# Side-chain choices in a minibinder against a DUF6036 protein

The target, a DUF6036 domain-containing protein from Pseudomonadota: MNLDPTFKLETALAKGLRELLELLEQSLDLKQPLQVYLAGGMAVHLYTGSRVTSDIDAEFAGRVILPSDLAVVVRLEDGSEQVVYLDTNYNPTFALMHEDYQEDSRRLNLGLGQIRVNVLSPVDLAVSKIARLADNDREDIRELVRLGLTNADEIEKRANEAIGGYVGGMEMLKMNLRDAVALARDAETASRPSSGSPEDPSPQP

The starting binder, a helical minibinder of 82 residues: KLSKKYKKQGGKAIQHIVMIVLNVVKDVDVDDDYDDYMDDLEDLVNDPDVVLKDFLDLLIDFTKDKKPEYYEAFKERRDELQ

The two are predicted to dock like this:
């Protein structure tokens, strides 16, 4: 299991996430490690530093009883306070998920004892937003692409590989897939510097 | 890494849908039928010819009269496969 990209861990929200998961670990009395897979706006925030969210969308690998009122208060940079809470109603049943999304997730080391935190990869995070594709999902996809964390070709390929397991309606999904790929391509074009620029080499995997 | 025995092109797609079934069971669980549904799920997982429709049939049965919005969505998807 590899630690991959630099997450934005110095933000108030990221510190709130760590505090909340520390409290969760204390409440659960775990007998063995618990894998946690972060998705949604908090996962986007960890990659971008800019997405604001109040809720933590997480999958837990195993049967755990989650406390219904786990929350922390964070002080944002503008001095305001925000409650960040574990969303016990998070349900990815109708998200588009690639079969490898947990295996390809990126480990986030928060120094917890038994909780093992993983964050959906940027491409899987983008794909997971296709089925709903609300305004904030569109902006999340644009930002992941603008920062170069994924791109339209990767999103299209990964989503098409995921379709066979989708349990919701295909007509809307296929329309949203077409729209998501198009907005990802637009975001690539808008963020691209002049083509005559010598380059920053992109890291290769 | 995941077994190809679940596969029709994507054995790991079956692993993901198993996780969906388990999440749905948490949303509608109260004990009386739990063991029967888990036995049915295990049978599907071990069937080398299993397809998405078989899991949708199970999800439909789980959610009938308990979670109407899930039930209707799963029925719609299954009908698309016919």
């Amino acid at each position: 299991m590899n630690l991959d990209p630099t997450f934005k861990l110095e933000t108030a929200l990221a510190k709130g996430l760590r505090e909340l998961l520390e409290l969760l670990e204390q409440s659960l009395d775990l007998k063995q490690p618990l894998q946690v897979y972060l998705a949604g706006g908090m996962a986007v925030h960890l990659y971008t530093g800019s997405r604001v969210t109040s809720d933590i969308d997480a999958e837990f690998a195993g049967r755990v009883i989650l406390p219904s009122d786990l929350a922390v208060v964070v002080r944002l940079e503008d001095g305001s306070e925000q409650v960040v809470y574990l969303d016990t109603n998070y349900n990815p049943t109708f998200a588009l998920m690639h079969e490898d999304y947990q295996e390809d997730s990126r480990r986030l080391n928060l120094g917890l004892g038994q909780i093992r935190v993983n964050v959906l990869s940027p491409v899987d995070l983008a794909v997971s937003k296709i089925a709903r594709l609300a305004d904030n999902d569109r902006e999340d996809i644009r930002e992941l692409v603008r920062l170069g964390l994924t791109n339209a070709d990767e999103i299209e390929k990964r989503a098409n590989e995921a379709i066979g397991g989708y349990v919701g309606g295909m007509e809307m999904l296929k329309m949203n897939l077409r729209d998501a790929v198009a907005l990802a391509r637009d975001a690539e074009t808008a963020s691209r510097p002049s083509s005559g620029s010598p380059e920053d080499p992109s890291p290769q995997p | 890494k995941l077994s190809k025995k679940y596969k029709k092109q994507g054995g790991k797609a079956i692993q993901h849908i198993v996780m969906i079934v388990l999440n749905v069971v948490k949303d509608v669980d109260v004990d009386d039928d739990y063991d029967d549904y888990m036995d049915d799920l295990e049978d599907l997982v071990n069937d080398p010819d299993v397809v998405l429709k078989d899991f949708l049939d199970l999800l439909i049965d789980f959610t009938k009269d308990k979670k109407p919005e899930y039930y209707e969505a799963f029925k719609e998807r299954r009908d698309e496969l016919q």

The site consists largely of target loops. Target Thr93, Phe94 and Val167 form a mostly nonpolar patch, beside a glycine-rich stretch from Gly164 to Met170 whose backbone is open to hydrogen bonding. Binder helix 5 lies across both. Binder helix 2 runs from the patch to an acidic edge made of target Glu99, Asp100 and Glu103.

Every structure and outcome here comes from a model's assessment of a predicted interface, and none has been checked by experiment. Each step mutates the baseline, meaning the best design up to that point. Residues belong to the binder unless marked as the target's.

## Around target Phe94 and Val167

What does Leu56Ala + Glu80Gln do to the starting design? The calculation disfavors the pair, so it is dropped. In the baseline, Leu56 on helix 4 rests against target Val167, while Glu80 on helix 5 lies against target Met170 and hydrogen-bonds to its backbone. The model cannot place the variant reliably. Shortening the leucine may cost nonpolar contact, but the two effects cannot be separated.

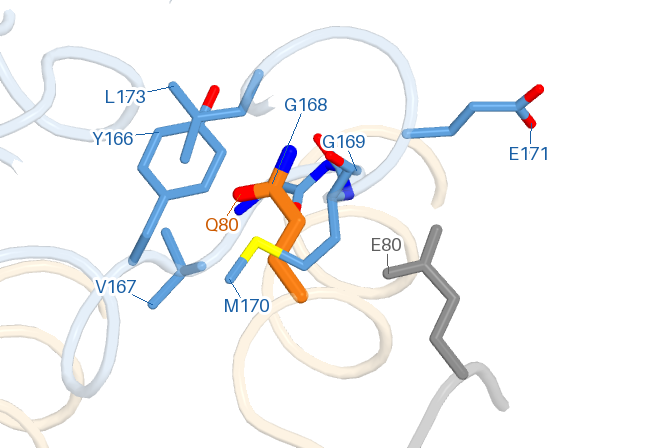
Glu80Gln is overlaid on the baseline pose near target Gly169, Met170 and Glu171, with the old side chain gray, the new one orange and target residues blue. The close-ups each come from a single predicted structure, whose polar contacts are dashed; some don't hold up in repeat predictions, and the text doesn't count them.

How does Gly10Arg + Leu52Val fare? This variant is less likely to bind, by the model, and is set aside. Gly10 on helix 1 has no lasting target contact, and Leu52 on helix 4 only grazes target residues Gly164 to Val167. With no dependable structure for the variant, these sparse contacts do not explain the result.

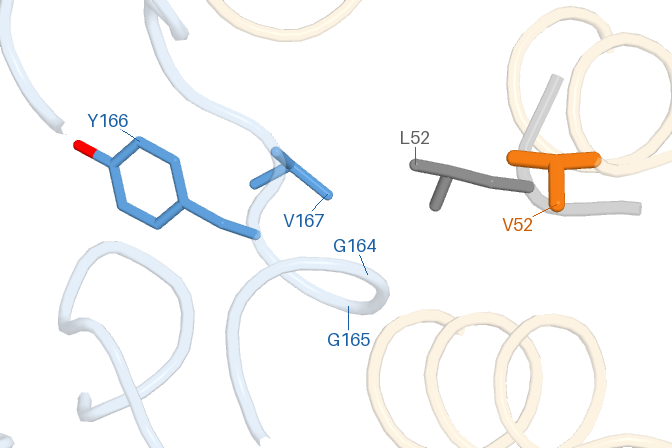
Leu52Val appears beside target Gly164, Gly165, Tyr166 and Val167.

What follows from Lys1Arg + Tyr70Leu? It is disfavored, and the baseline stands. Lys1 sits in a loop without steady target contact, whereas Tyr70 on helix 5 hydrogen-bonds to target Asn91 and leans on target Phe94. The variant's placement is uncertain. Leucine has neither hydroxyl nor ring, which makes it the likelier cause, though it is not tested alone.

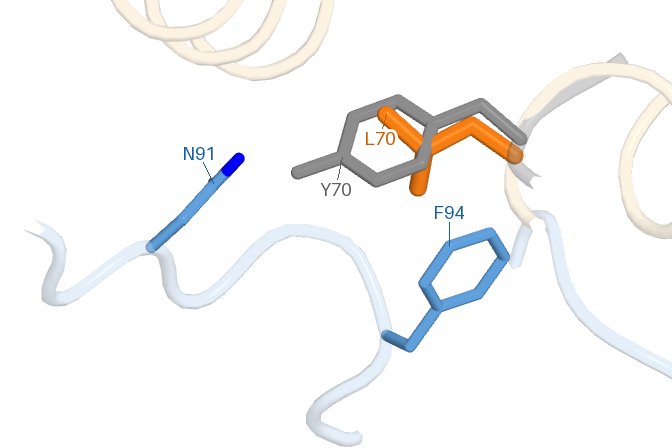
Tyr70Leu is shown with target Asn91 and Phe94.

What is the effect of Phe74Arg, on helix 5? The calculation disfavors it, so phenylalanine stays. Its ring sits against target Thr93, Phe94 and Val167, and with arginine the model finds no trustworthy arrangement. A charge is probably costly to bury in so nonpolar a patch.

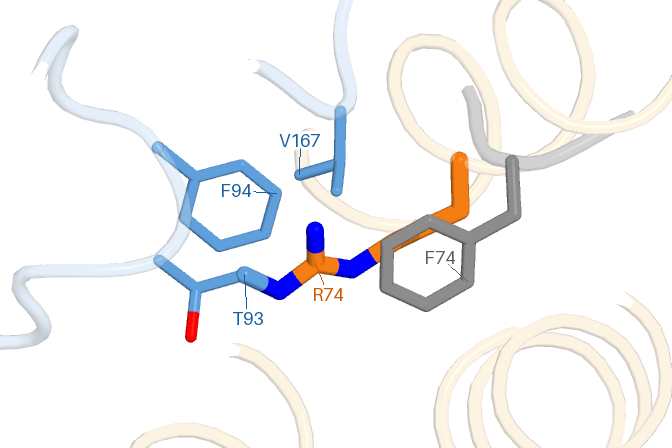
Phe74Arg is drawn among target Thr93, Phe94 and Val167.

And what of Phe74Tyr at the same position? It makes binding less likely, by the model, and is not kept. Tyrosine retains the ring that meets the patch, yet the complex cannot be modelled with confidence. This suggests that even an added hydroxyl is too polar or too bulky here.

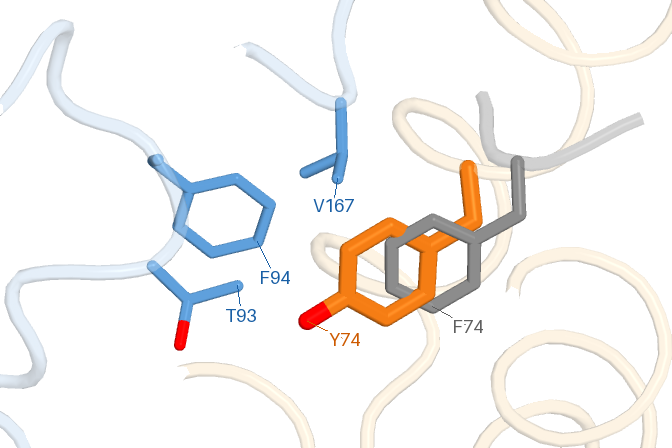
Phe74Tyr is drawn with target Thr93, Phe94 and Val167.

## Helix 2 near target Tyr101

How does Met19Arg compare with the start? It is favored by the calculation and becomes the baseline. Methionine only brushes target Glu59, Tyr101 and Gln102, while arginine settles against the latter two. Nearby, His16 gains a hydrogen bond to the backbone of target Met97, although Ile20 loses touch with target Thr93. A long, positive side chain plausibly suits this polar, acidic region.

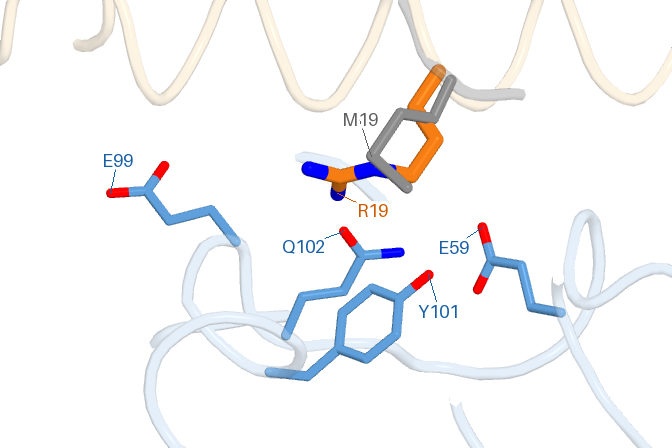
Met19Arg appears with target Glu59, Glu99, Tyr101 and Gln102.

## Helix 5 along the glycine-rich stretch

What happens with Ala73Gln? The design is more likely to bind, by the model, and Gln73 joins Arg19 in the baseline. Alanine touches only target Phe94. Glutamine keeps that contact, extends to target Gly168 and hydrogen-bonds to the backbone of target Gly169. Glycines leave their backbone accessible, and the longer amide side chain seems to take advantage of that.

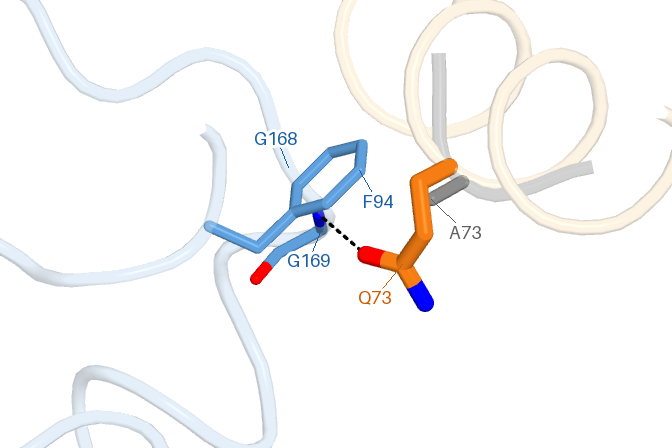
Ala73Gln is shown beside target Phe94, Gly168 and Gly169.

How does Phe74Arg behave on this baseline? It is strongly disfavored and is discarded. The mutation again removes the ring from target Thr93, Phe94 and Val167, and again no reliable complex emerges. Arg19 and Gln73 evidently do not compensate.

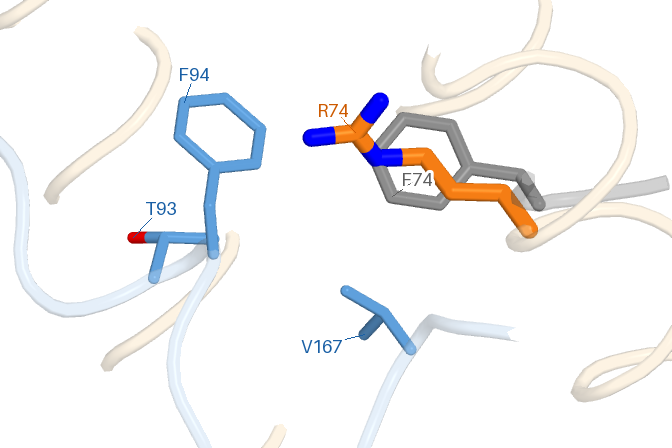
Phe74Arg is seen against target Thr93, Phe94 and Val167.

What does the model make of Arg77Lys? It disfavors the mutation, and Arg77 remains. Like arginine, lysine hydrogen-bonds to the backbone of target Tyr166 and contacts target Val167 and Gly168. However, it misses target Met170, and Gln73 loses its bond to target Gly169. New hydrogen bonds from Arg19 to target Gln102 and from Lys26 to the backbone of target Phe60 do not make up the difference. Arginine's reach and shape appear to matter beyond its charge.

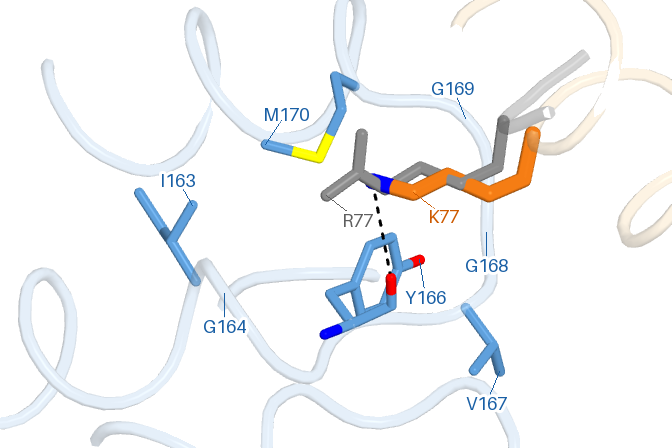
Arg77Lys is drawn with target Tyr166, Val167, Gly168 and Met170.

## Helix 2 and the target's glutamates

Where does Ala13Arg + Asn23Arg lead? The calculation favors the pair, and both enter the baseline. Ala13 only skims target Glu99, whereas Arg13 forms a salt bridge with it, contacts target Gly164 and hydrogen-bonds to the backbone of target Glu161. Position 23 trades a backbone hydrogen bond with target Asn91 for a salt bridge to target Glu59 and packing against target Asn91 and Pro92.

Elsewhere, His16 takes over from Arg19 against target Tyr101, and Arg77 adds a hydrogen bond to the backbone of target Ile163. Charge pairing is a likely reason for the gain, but this step cannot divide the credit.

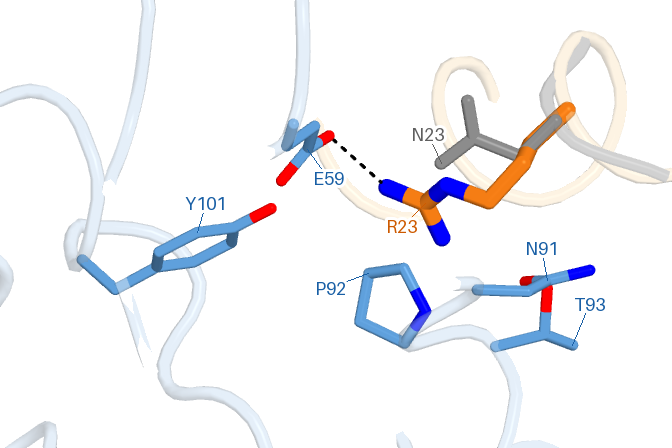
Asn23Arg appears with target Glu59, Asn91 and Pro92.

## Helix 5 near target Gly169

What results from Lys1Met + Arg77Trp? The variant is far less likely to bind, by the model, and neither mutation is kept. Lys1 has no regular partner, while Arg77 hydrogen-bonds to the backbones of target Ile163 and Tyr166 and lies along target Val167, Gly168 and Met170. The variant cannot be positioned with confidence. A rigid indole probably cannot reproduce arginine's bonding, although Trp77 is not tested alone.

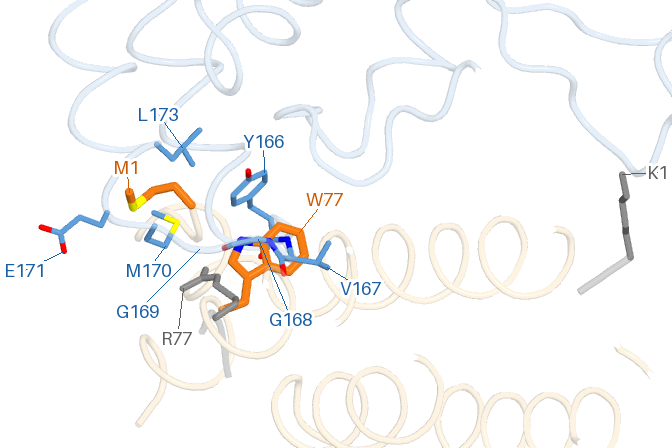
The Lys1Met + Arg77Trp variant is overlaid on the baseline pose near target Tyr166, Val167, Gly168 and Met170.

How about Glu76His? It is strongly disfavored, so glutamate stays. Glu76 rests on target Gly169, which histidine scarcely reaches. Glu80 picks up contact with that glycine, but hydrogen bonds to the target backbone are lost, from Gln73 to target Gly169 and from Arg77 to target Ile163. The cost may therefore come mostly through the neighbours.

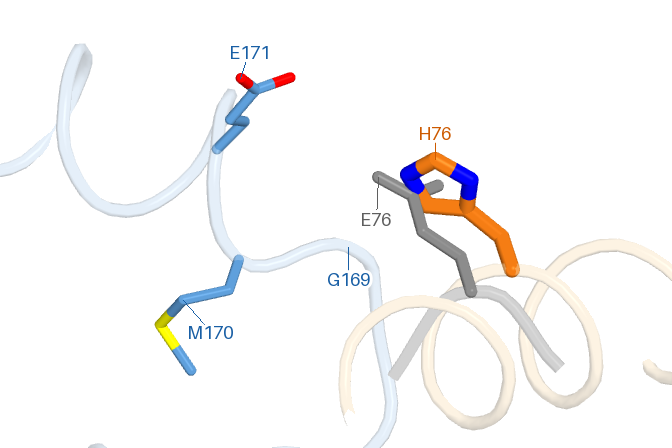
Glu76His is shown with target Gly169, Met170 and Glu171.

## The rim of the interface

What do Arg23Val + Tyr34Trp do together? They make binding less likely, by the model, and the baseline holds. Valine gives up the salt bridge to target Glu59 and only brushes target Asn91 and Thr93. On helix 3, Trp34 meets target Arg63, where the baseline's tyrosine has no steady contact, and Val24 now presses on target Thr93. Losing the arginine plausibly outweighs these additions, though either mutation could contribute.

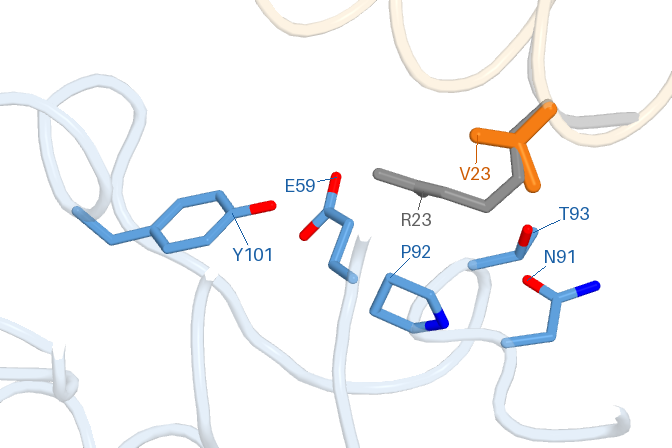
Arg23Val is drawn near target Glu59, Asn91, Pro92 and Thr93.

What does Glu80Ser change? The calculation rates it about the same, and Glu80 is retained. Serine still touches target Met170 but loses the hydrogen bond to its backbone. Meanwhile Glu76 forms hydrogen bonds to the backbones of target Met170 and Glu171, which may offset the loss.

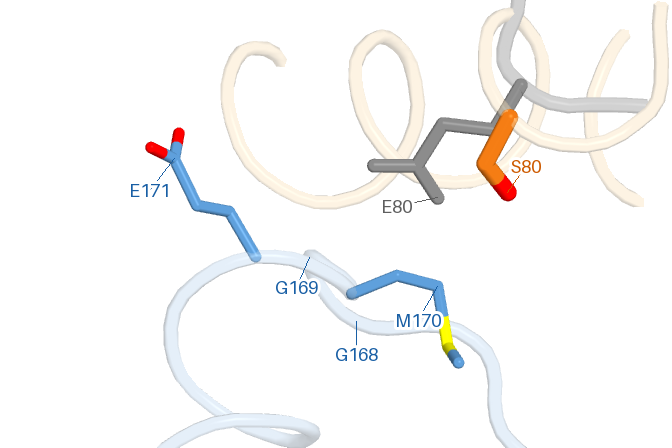
Glu80Ser appears beside target Gly168, Gly169, Met170 and Glu171.

## The nonpolar patch and the face of helix 2

How does Phe74Tyr fare on the present baseline? It is strongly disfavored and is left behind. This time the contacts can be read: the ring stays against target Phe94 and Val167, and a hydrogen bond replaces the packing against target Thr93. A new hydrogen bond need not be a gain, and this one may not repay the cost of removing a hydroxyl from water and fitting it in.

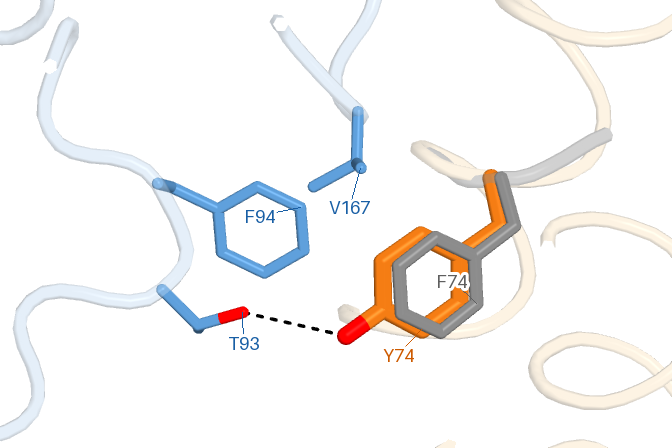
Phe74Tyr is seen among target Thr93, Phe94 and Val167.

What happens with Arg13Ala alone? The model finds binding less likely, so Arg13 stays. Alanine keeps only faint contact with target Glu99, giving up the salt bridge, the bond to target Glu161 and the contact with target Gly164. His16 also leaves target Tyr101. Because Arg23 is unchanged, this step shows that Arg13 makes its own contribution to the prediction.

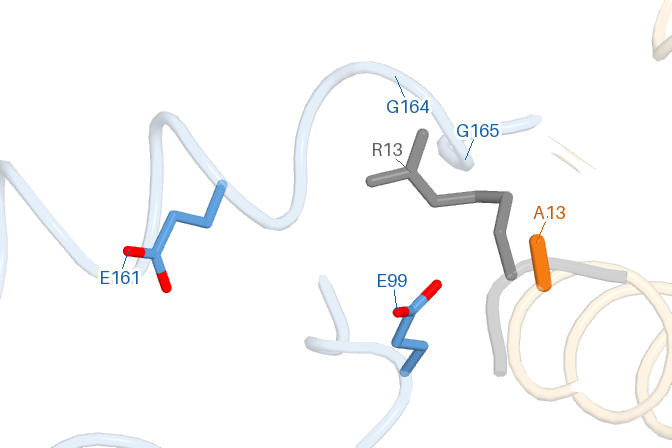
Arg13Ala is shown with target Glu99, Glu161, Gly164 and Gly165.

How is Val24Tyr received? The calculation strongly disfavors it, and valine remains. Valine lightly touches target Thr93, and tyrosine touches target Asn91 just as lightly, but the binder shifts on the target. Arg13 moves against target Met97 and loses its salt bridge to target Glu99, along with its links to target Glu161 and Gly164. The large ring probably does not fit the original arrangement.

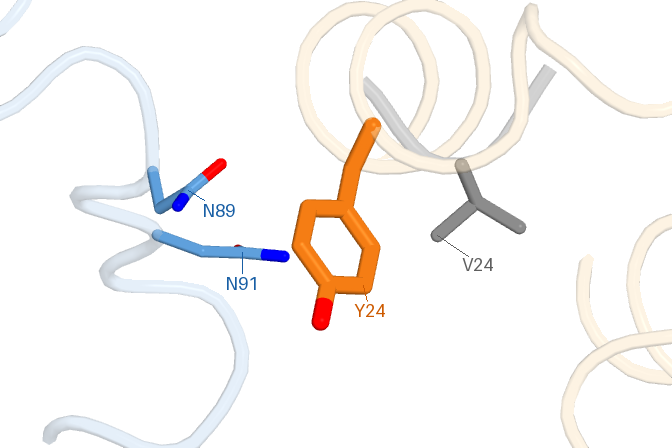
Val24Tyr appears near target Asn89 and Asn91, with the baseline binder overlaid on the variant's pose.

What is the effect of Ile20Val? The variant is about as likely to bind, by the model, and the baseline keeps isoleucine. Both side chains contact target Val167, although with valine Phe74 no longer rests on target Thr93. A slightly smaller branched side chain seems adequate here.

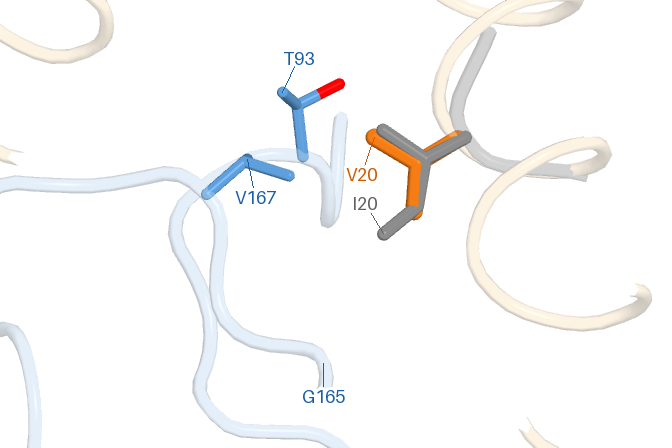
Ile20Val is drawn with target Thr93, Gly165 and Val167.

## The interface as a whole

The best design carries Ala13Arg + Met19Arg + Asn23Arg + Ala73Gln, and the calculation strongly favors it over the start.

Its sequence: KLSKKYKKQGGKRIQHIVRIVLRVVKDVDVDDDYDDYMDDLEDLVNDPDVVLKDFLDLLIDFTKDKKPEYYEQFKERRDELQ

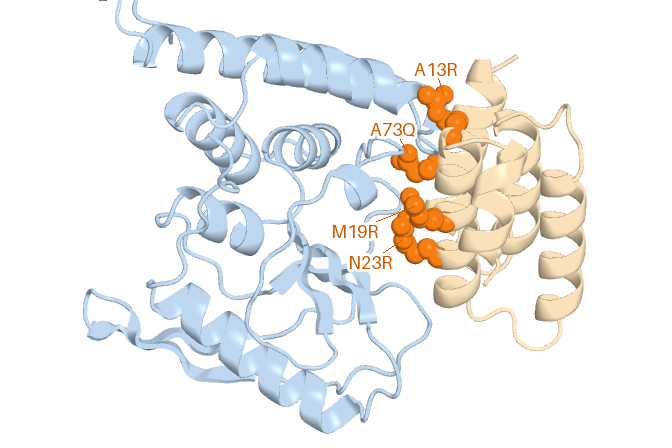
The whole complex is shown with the target pale blue, the binder pale orange and the side chains that differ from the start as orange spheres.

The predictions favor a nonpolar centre, with Phe74 against target Thr93, Phe94 and Val167. Beside it, isoleucine or valine serves at position 20. Leu56 and Tyr70 flank this centre and appear worth keeping, though each is changed only as part of a pair.

Along the glycine-rich stretch, the predictions favor long polar side chains that reach the target's backbone: Gln73 and Arg77, with Glu76 alongside. Position 80 accepts serine as well as glutamate. On helix 2 they favor arginines facing acidic residues. In the final model, Arg13 pairs with target Glu99, Arg19 with target Glu103 and Arg23 with target Glu59, while Lys12 bridges to target Asp100 and Glu103. Single mutations support Arg13 and Arg19, whereas the case for Arg23 rests on paired ones.

The changes to avoid, by the model, are a charge or hydroxyl at position 74, lysine and probably tryptophan at 77, histidine at 76 and a bulky ring at 24.